# Mutational analysis of a minibinder against a Streptomyces tautomerase-domain protein

The target was a 4-oxalocrotonate tautomerase domain-containing protein from an unclassified Streptomyces.

Target sequence: MPHFTMRVDEAVLDGTTEPFLQTALTDAVGSVFGPELRALAAVDLIGLPAHRRSVGGKAAEGPYPVVVLSLREGAYHLPHLPDAPARLVAAIGEAVGKVLGARAREQLVITLEGVPEGRSGIAGKLV

Starting binder sequence: SNLTDEEKAKLLREAMVLYENGELDPDAESANIDAARERLADYSSDNEFAFAELDGYVYAVFYDKDGDEYVAILDEDGEILLMVLAEILPNV

In silico complex, binder last:
Amino acid sequence: MPHFTMRVDEAVLDGTTEPFLQTALTDAVGSVFGPELRALAAVDLIGLPAHRRSVGGKAAEGPYPVVVLSLREGAYHLPHLPDAPARLVAAIGEAVGKVLGARAREQLVITLEGVPEGRSGIAGKLV
Amino acid sequence: SNLTDEEKAKLLREAMVLYENGELDPDAESANIDAARERLADYSSDNEFAFAELDGYVYAVFYDKDGDEYVAILDEDGEILLMVLAEILPNV
């Protein structure tokens, strides 16, 4: 199951921006794996005050979005989609830029995490 | 499709579990499965399917005419609700 965790300056999460971020990140999954698979994407948004975030030992200035996408590792090695990692990074970058603007896109850090086979649970069943 | 994203997610999660655990049965029989088999015949290379039926939905696995494995989800009327490449489903 595609799971996004986005950490960002809490001022970004103003009560009106969240649906646009959730939609744009969900659409990024669909643009790579197909429109039917967007339905599986989950998005968690975490706002942090600037004094609890640092870059180089100093308080972070700006949105500084950090996006982690968790998929099963096989998603990055599909024979039909050999460039899926590059496409995911590009699509997430576009999503962040579209909603939060160029500064957020320039500051964005993306991590693609891979869960090994047999380490995911769905409805209490190991898959 | 007329399904909400929440409904699609539920069906796709159920399909993933059935597929991963080998719970799709080539010998399964029912009226709904017969309808699904007939609907999917034009997509299949060899008309060899495995099915499961749960909560009024039919889940099917088959190989298409290019040799690619698909998972399909059909309603009680034999309408295809979702069809996805099987290799993607357990990996996303």

All structures and binding effects were predicted computationally rather than measured.

## Design 1

Binder glutamate 20, in helix 1, was mutated to tyrosine. Its original contacts were unknown because the starting binder could not be placed reliably. Predicted affinity improved, and this design became the current lead. Tyr20 hydrogen-bonded to target Glu117 and packed against Glu117 and Val127. Removing a negative charge near Glu117 may have mattered more than adding the ring.

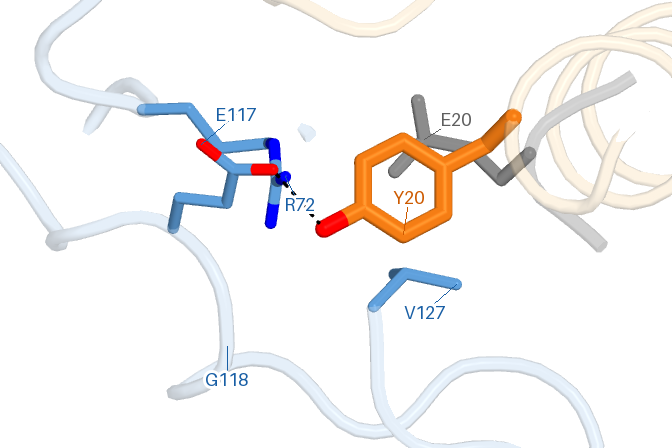
Glutamate 20 to tyrosine near target Arg72, Glu117 and Val127, with the old side chain gray, the new one orange and target residues blue. Throughout, dashed lines are the polar contacts of just the one model drawn; the text goes by what most predictions agree on, which may be fewer bonds.

## Design 2

Binder glutamate 87, in helix 3, was mutated to tyrosine. The glutamate had contacted target Leu78 and hydrogen-bonded to the backbone and side chain of His80. The mutation was predicted to leave binding far weaker and was dropped. No reliable binding mode emerged, possibly because a bulky, neutral ring could not reproduce the carboxylate's two hydrogen bonds.

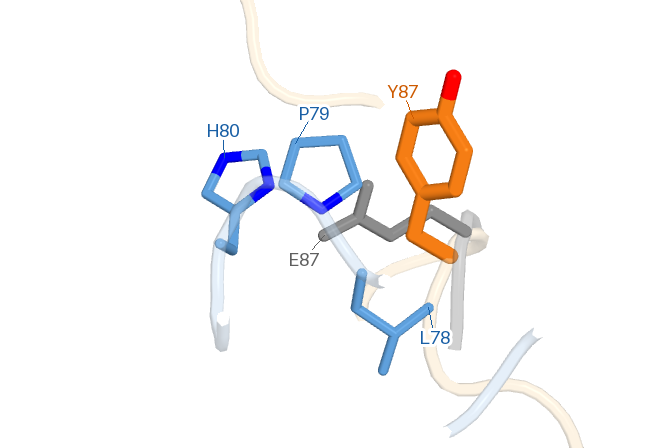
Glutamate 87 to tyrosine, overlaid on the earlier pose, with target Leu78, Pro79 and His80.

## Design 3

Binder valine 17 was mutated to alanine and valine 92 to isoleucine. Val17, in helix 1, had touched target Ile122 and Lys125. The C-terminal Val92 had contacted target Phe33 and Leu37 and shared a backbone hydrogen bond with Met1.

Following these mutations, the modelled complex showed improved binding, and both were retained. Ala17 only grazed the target, while Ile92 kept the valine's contacts and added target Leu40. Better filling of this hydrophobic patch was a plausible cause, although neither mutation was tested alone.

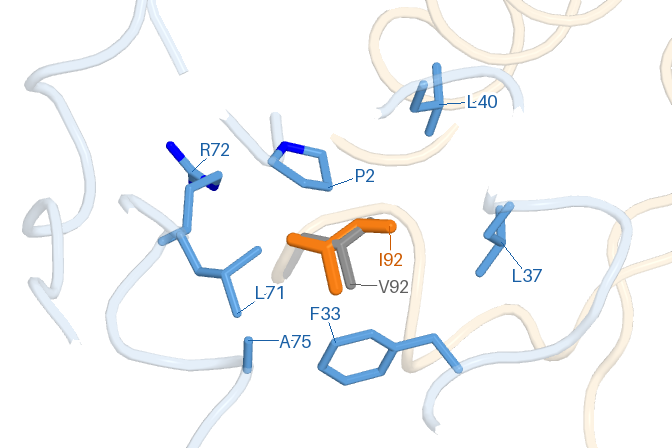
Valine 92 to isoleucine among target Phe33, Leu37 and Leu40.

## Design 4

Binder tyrosine 20, which contacted target Glu117 and Val127, was mutated to alanine. Predicted affinity showed little departure from the current lead, and tyrosine was kept. Ala20 made no persistent contact, and packing shifted elsewhere along helix 1. The ring and its hydrogen bond therefore appeared dispensable, consistent with the earlier gain coming from removal of glutamate.

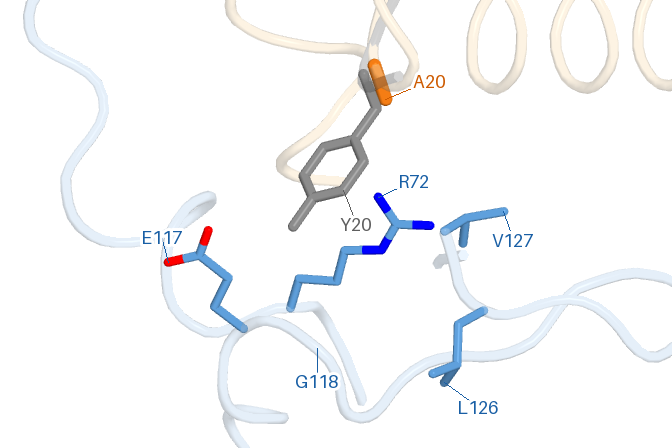
Tyrosine 20 to alanine near target Arg72, Glu117 and Val127.

## Design 5

Binder isoleucine 92, which lay against target Phe33, Leu37 and Leu40, was mutated to methionine. The binder was expected to hold the target less tightly, so isoleucine stayed. The complex could not be modelled with confidence. A longer, more flexible side chain may have fitted this patch less well than a compact, branched one.

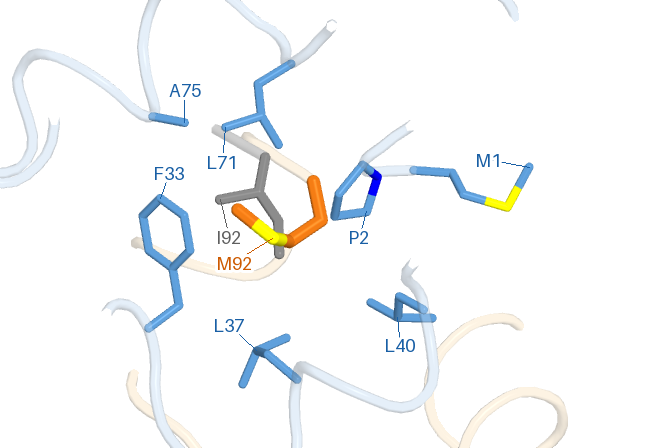
Isoleucine 92 to methionine among target Met1, Phe33, Leu37 and Leu40.

## Design 6

Binder asparagine 91, in helix 3, was mutated to methionine. The asparagine had touched target Gly74 and Leu78 and formed a backbone-to-backbone hydrogen bond with Ala75. Following the mutation, computed binding was severely impaired, and the design was set aside. Its placement was uncertain. Methionine could in principle make the same backbone bond, but its longer side chain may have prevented a close approach.

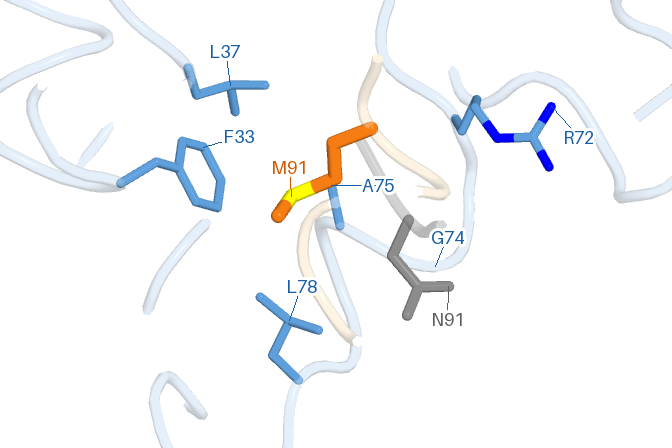
Asparagine 91 to methionine beside target Gly74, Ala75 and Leu78.

## Design 7

Binder aspartate 25 was mutated to asparagine and isoleucine 92 back to valine. Asp25, in a loop, had no stable target contact, whereas Ile92 touched target Phe33, Leu37 and Leu40. Predicted affinity declined from the current lead, and neither mutation was kept. Asn25 also lacked stable contacts, and Val92 lost target Leu40. This supported a role for isoleucine's extra carbon, though an effect of Asn25 was not excluded.

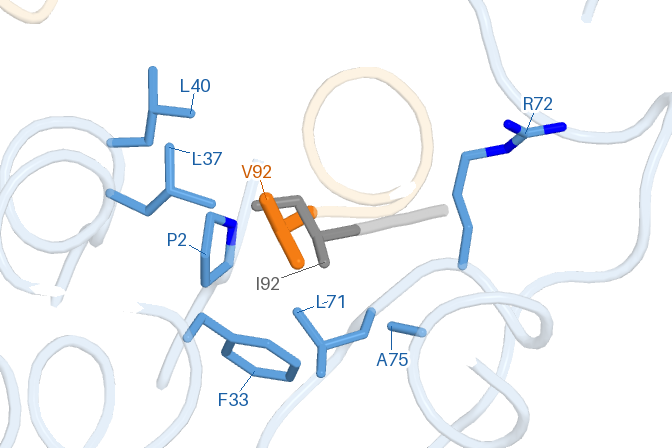
Isoleucine 92 to valine among target Phe33, Leu37 and Leu40.

## Design 8

Binder leucine 12 was mutated to tryptophan and leucine 85 to tyrosine. Leu12, in helix 1, had rested against target Leu37 and Leu40, and Leu85, in strand 4, against target His80. The pair was predicted to weaken binding and was discarded. No dependable arrangement was found. Either aromatic ring could have crowded a site suited to leucine.

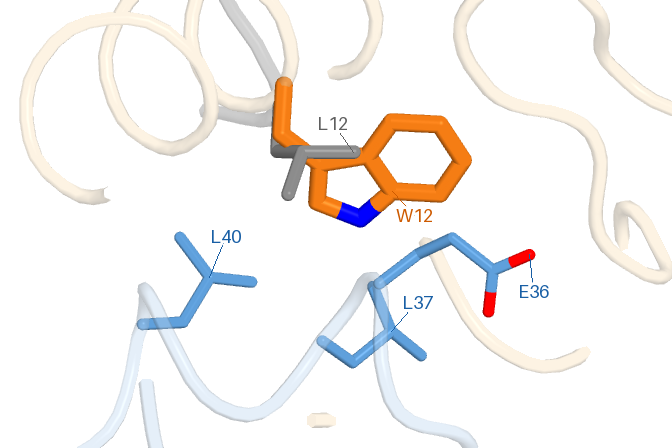
Leucine 12 to tryptophan near target Glu36, Leu37 and Leu40.

## Design 9

Binder tyrosine 20 was mutated to phenylalanine, removing the hydroxyl from a residue hydrogen-bonded to target Glu117. Following the mutation, modelled binding was essentially unchanged, and the current lead stood. Phe20 still touched target Val127 but not Glu117, and binder Glu23 lost a salt bridge to target Lys125. As with alanine, the bond to Glu117 seemed to contribute little.

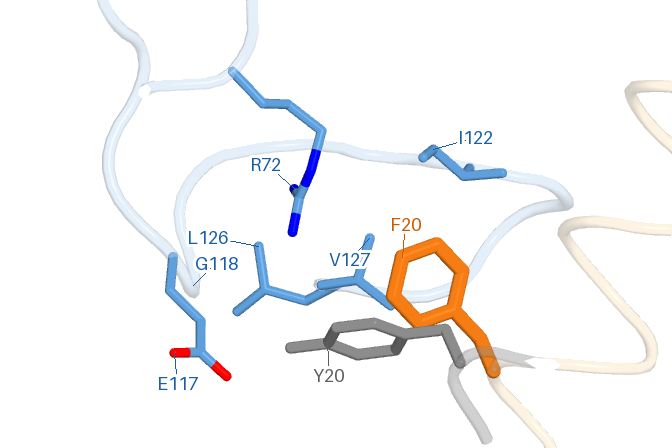
Tyrosine 20 to phenylalanine near target Glu117, Ile122 and Val127.

## Design 10

Binder leucine 82, which packed against target Glu36 from strand 4, was mutated to arginine. Predicted affinity fell far below that of the current lead, and leucine was retained. The binder had no well-defined position despite the opportunity for a salt bridge. Leucine may have covered the nonpolar stem of Glu36, a role poorly suited to a long, charged residue.

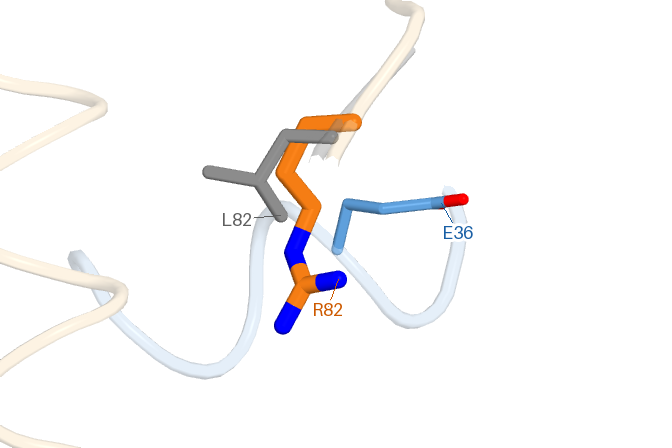
Leucine 82 to arginine beside target Glu36.

## Design 11

Binder leucine 12 was mutated to lysine and leucine 82 to isoleucine. The former had contacted target Leu37 and Leu40, and the latter target Glu36. The design was expected to bind far less tightly and was not carried forward. Its contacts could not be assigned. A charge against two target leucines was a likely penalty, but altered branching at position 82 could also have contributed.

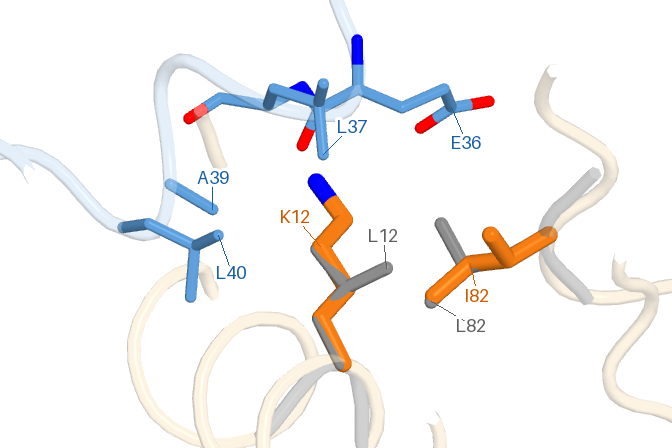
Leucine 12 to lysine and leucine 82 to isoleucine, overlaid on the earlier pose, with target Glu36, Leu37 and Leu40.

## Design 12

In binder helix 1, aspartate 5 was mutated to leucine and alanine 9 to isoleucine. Asp5 had formed a salt bridge with target Arg38, while Ala9 lightly touched target Ala39 and Leu40. Following these mutations, predicted binding was greatly impaired, and both were dropped. No trustworthy pose remained. Loss of the charge pair, crowding at position 9, or both may have been responsible.

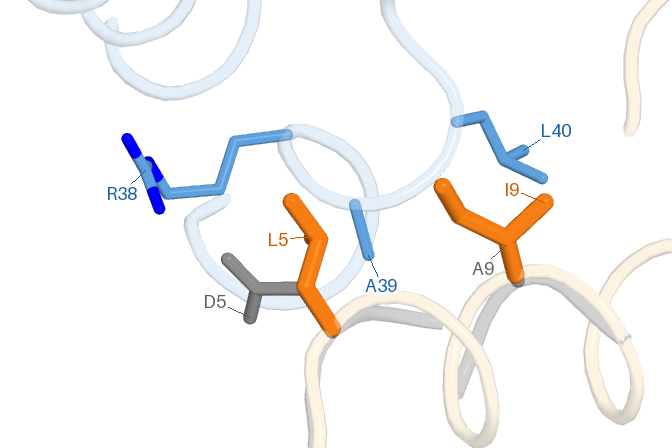
Aspartate 5 to leucine and alanine 9 to isoleucine, overlaid on the earlier pose, with target Arg38, Ala39 and Leu40.

## Design 13

Binder glutamate 87, the hydrogen-bonding partner of target His80, was mutated to serine. Computed affinity declined sharply from the current lead, so glutamate stayed. The binding mode was unresolved. Serine was probably too short to reach both the backbone and ring of His80. Together with the tyrosine result, this suggested that a hydroxyl could not replace the carboxylate.

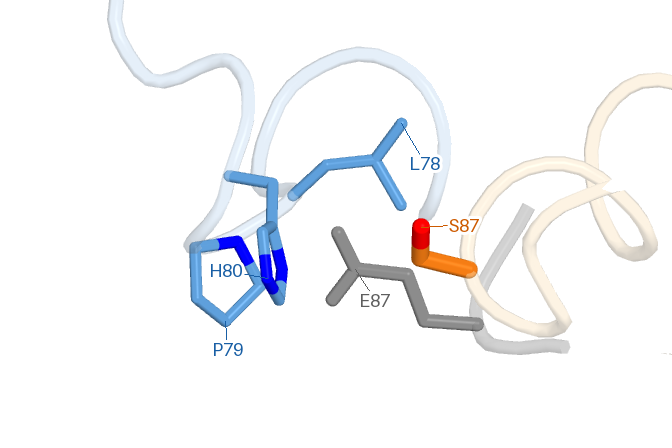
Glutamate 87 to serine, overlaid on the earlier pose, with target Leu78, Pro79 and His80.

## Design 14

Binder aspartate 5 was mutated to tryptophan and aspartate 68 to serine. Asp5 had paired with target Arg38, and Asp68, in strand 3, had hydrogen-bonded to target His80. The mutations were predicted to leave binding much weaker and were rejected. The binder could not be docked convincingly. Losing either polar interaction might have explained this, as might the bulk of tryptophan.

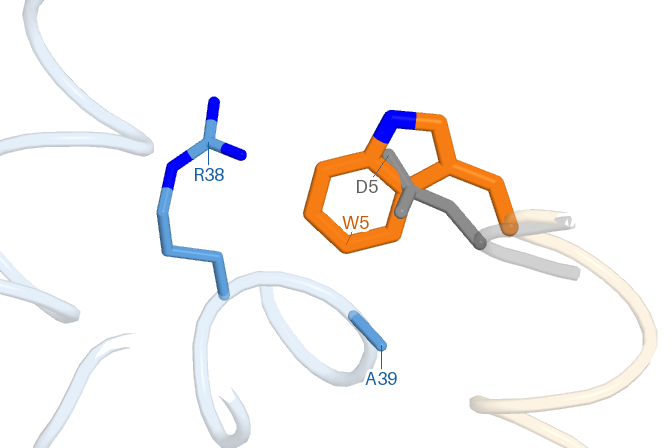
Aspartate 5 to tryptophan near target Arg38 and Ala39.

## Design 15

Binder proline 90, in helix 3, was mutated to leucine. Its only contact had been a hydrogen bond from its backbone to target Arg72. Following the mutation, the modelled complex showed greatly improved binding, and this design became the current lead.

Leu90 kept that bond and added no contacts. Elsewhere, binder Asp5 and Ala9 gained packing against target Ala39, and binder Tyr20 switched its hydrogen bond from target Glu117 to Arg72. Binder Arg13 and Met16 lost contact with target Ile122 and Arg72, respectively. These shifts did not clearly explain so large a gain. Because proline restricts the backbone and lacks an amide hydrogen, its removal may have let helix 3 settle more favorably.

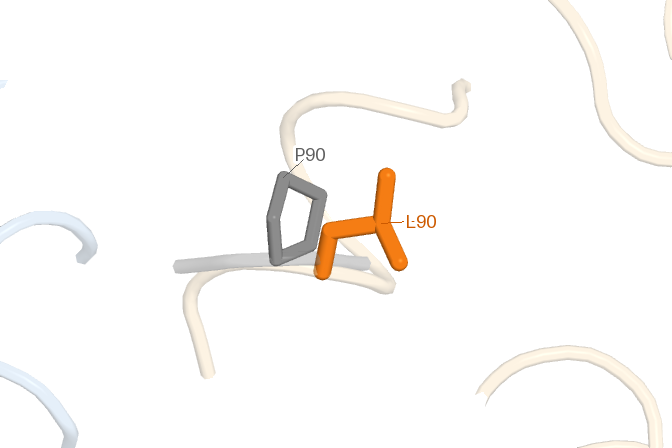
Proline 90 to leucine, with no target residue near enough to be drawn.

## Design 16

Binder alanine 17, in marginal contact with target Ile122 and Ala123, was mutated back to valine. Predicted affinity stayed level with the current lead, and alanine was kept. Val17 packed against both residues, and binder Asp68 gained packing with target His80. Position 17 appeared to accept either small side chain, pointing again to Ile92 as the likelier source of the gain in design 3.

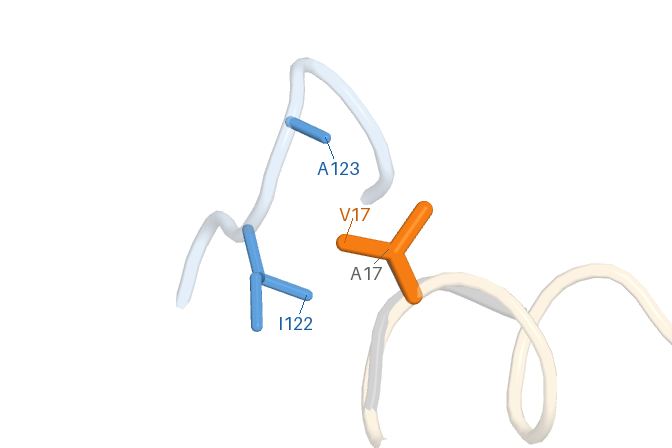
Alanine 17 to valine beside target Ile122 and Ala123.

## Design 17

Binder arginine 13 was mutated to proline and leucine 90 to valine. Arg13, in helix 1, had touched target Met1, and the Leu90 backbone had bonded to target Arg72. The design was expected to bind about as tightly, and neither mutation was adopted. Pro13 contacted target Met1 and Leu40, perhaps offsetting proline's usual cost in a helix. Val90 preserved the backbone bond, consistent with the absence of proline there mattering more than leucine itself, although opposing effects could have cancelled.

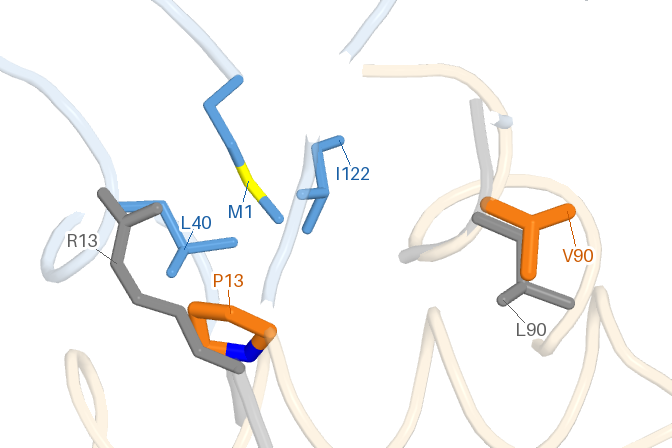
Arginine 13 to proline and leucine 90 to valine, with target Met1, Leu40 and Ile122.

## Design 18

Binder asparagine 21, in helix 1, was mutated to glutamine. The asparagine had only brushed target Ala123 and Lys125. Following the mutation, computed binding was about the same, and the current lead was retained. Gln21 packed against target Ala123 and hydrogen-bonded to its backbone. The new bond may merely have repaid the cost of displacing water and ordering a longer side chain.

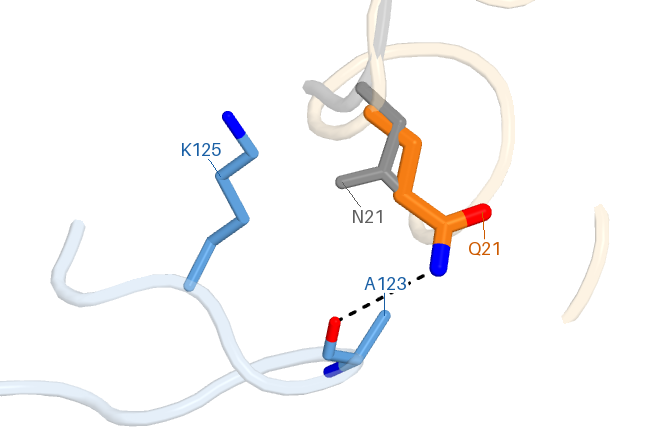
Asparagine 21 to glutamine near target Ala123 and Lys125.

## Final design and target preferences

Design 15 was the best overall, with a confidently modelled interface and far stronger predicted binding than the start. It carried glutamate 20 to tyrosine, valine 17 to alanine, valine 92 to isoleucine and proline 90 to leucine.

Final binder sequence: SNLTDEEKAKLLREAMALYYNGELDPDAESANIDAARERLADYSSDNEFAFAELDGYVYAVFYDKDGDEYVAILDEDGEILLMVLAEILLNI

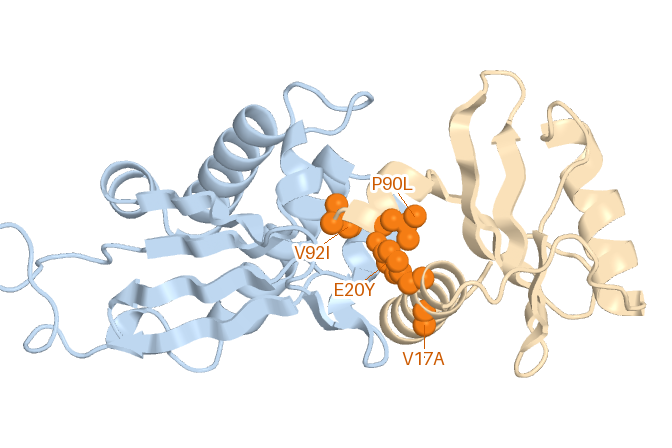
The final complex, with the target pale blue, the binder pale orange and side chains that differ from the start shown as orange spheres.

The predictions favored aliphatic side chains against the target patch formed by Phe33, Leu37 and Leu40, which binder Leu12, Val84, Ile88 and Ile92 covered. At binder position 92, isoleucine was preferred to methionine and probably to valine. They also favored binder Glu87 for hydrogen bonding to target His80, the compact Asn91 beside target Gly74 and Ala75, and Leu82 against target Glu36. Support for binder Leu12, Leu85 and Ala9, and for Asp5 and Asp68 opposite target Arg38 and His80, came only from paired mutations. Val84 and Ile88 were never varied.

The predictions argued against glutamate at binder position 20, proline at 90, arginine at 82, tyrosine or serine at 87 and methionine at 91, and less certainly against bulk or charge at 12. Otherwise, positions 17, 20 and 21 tolerated the alternatives tried, and additional contacts there brought no clear gain in predicted affinity.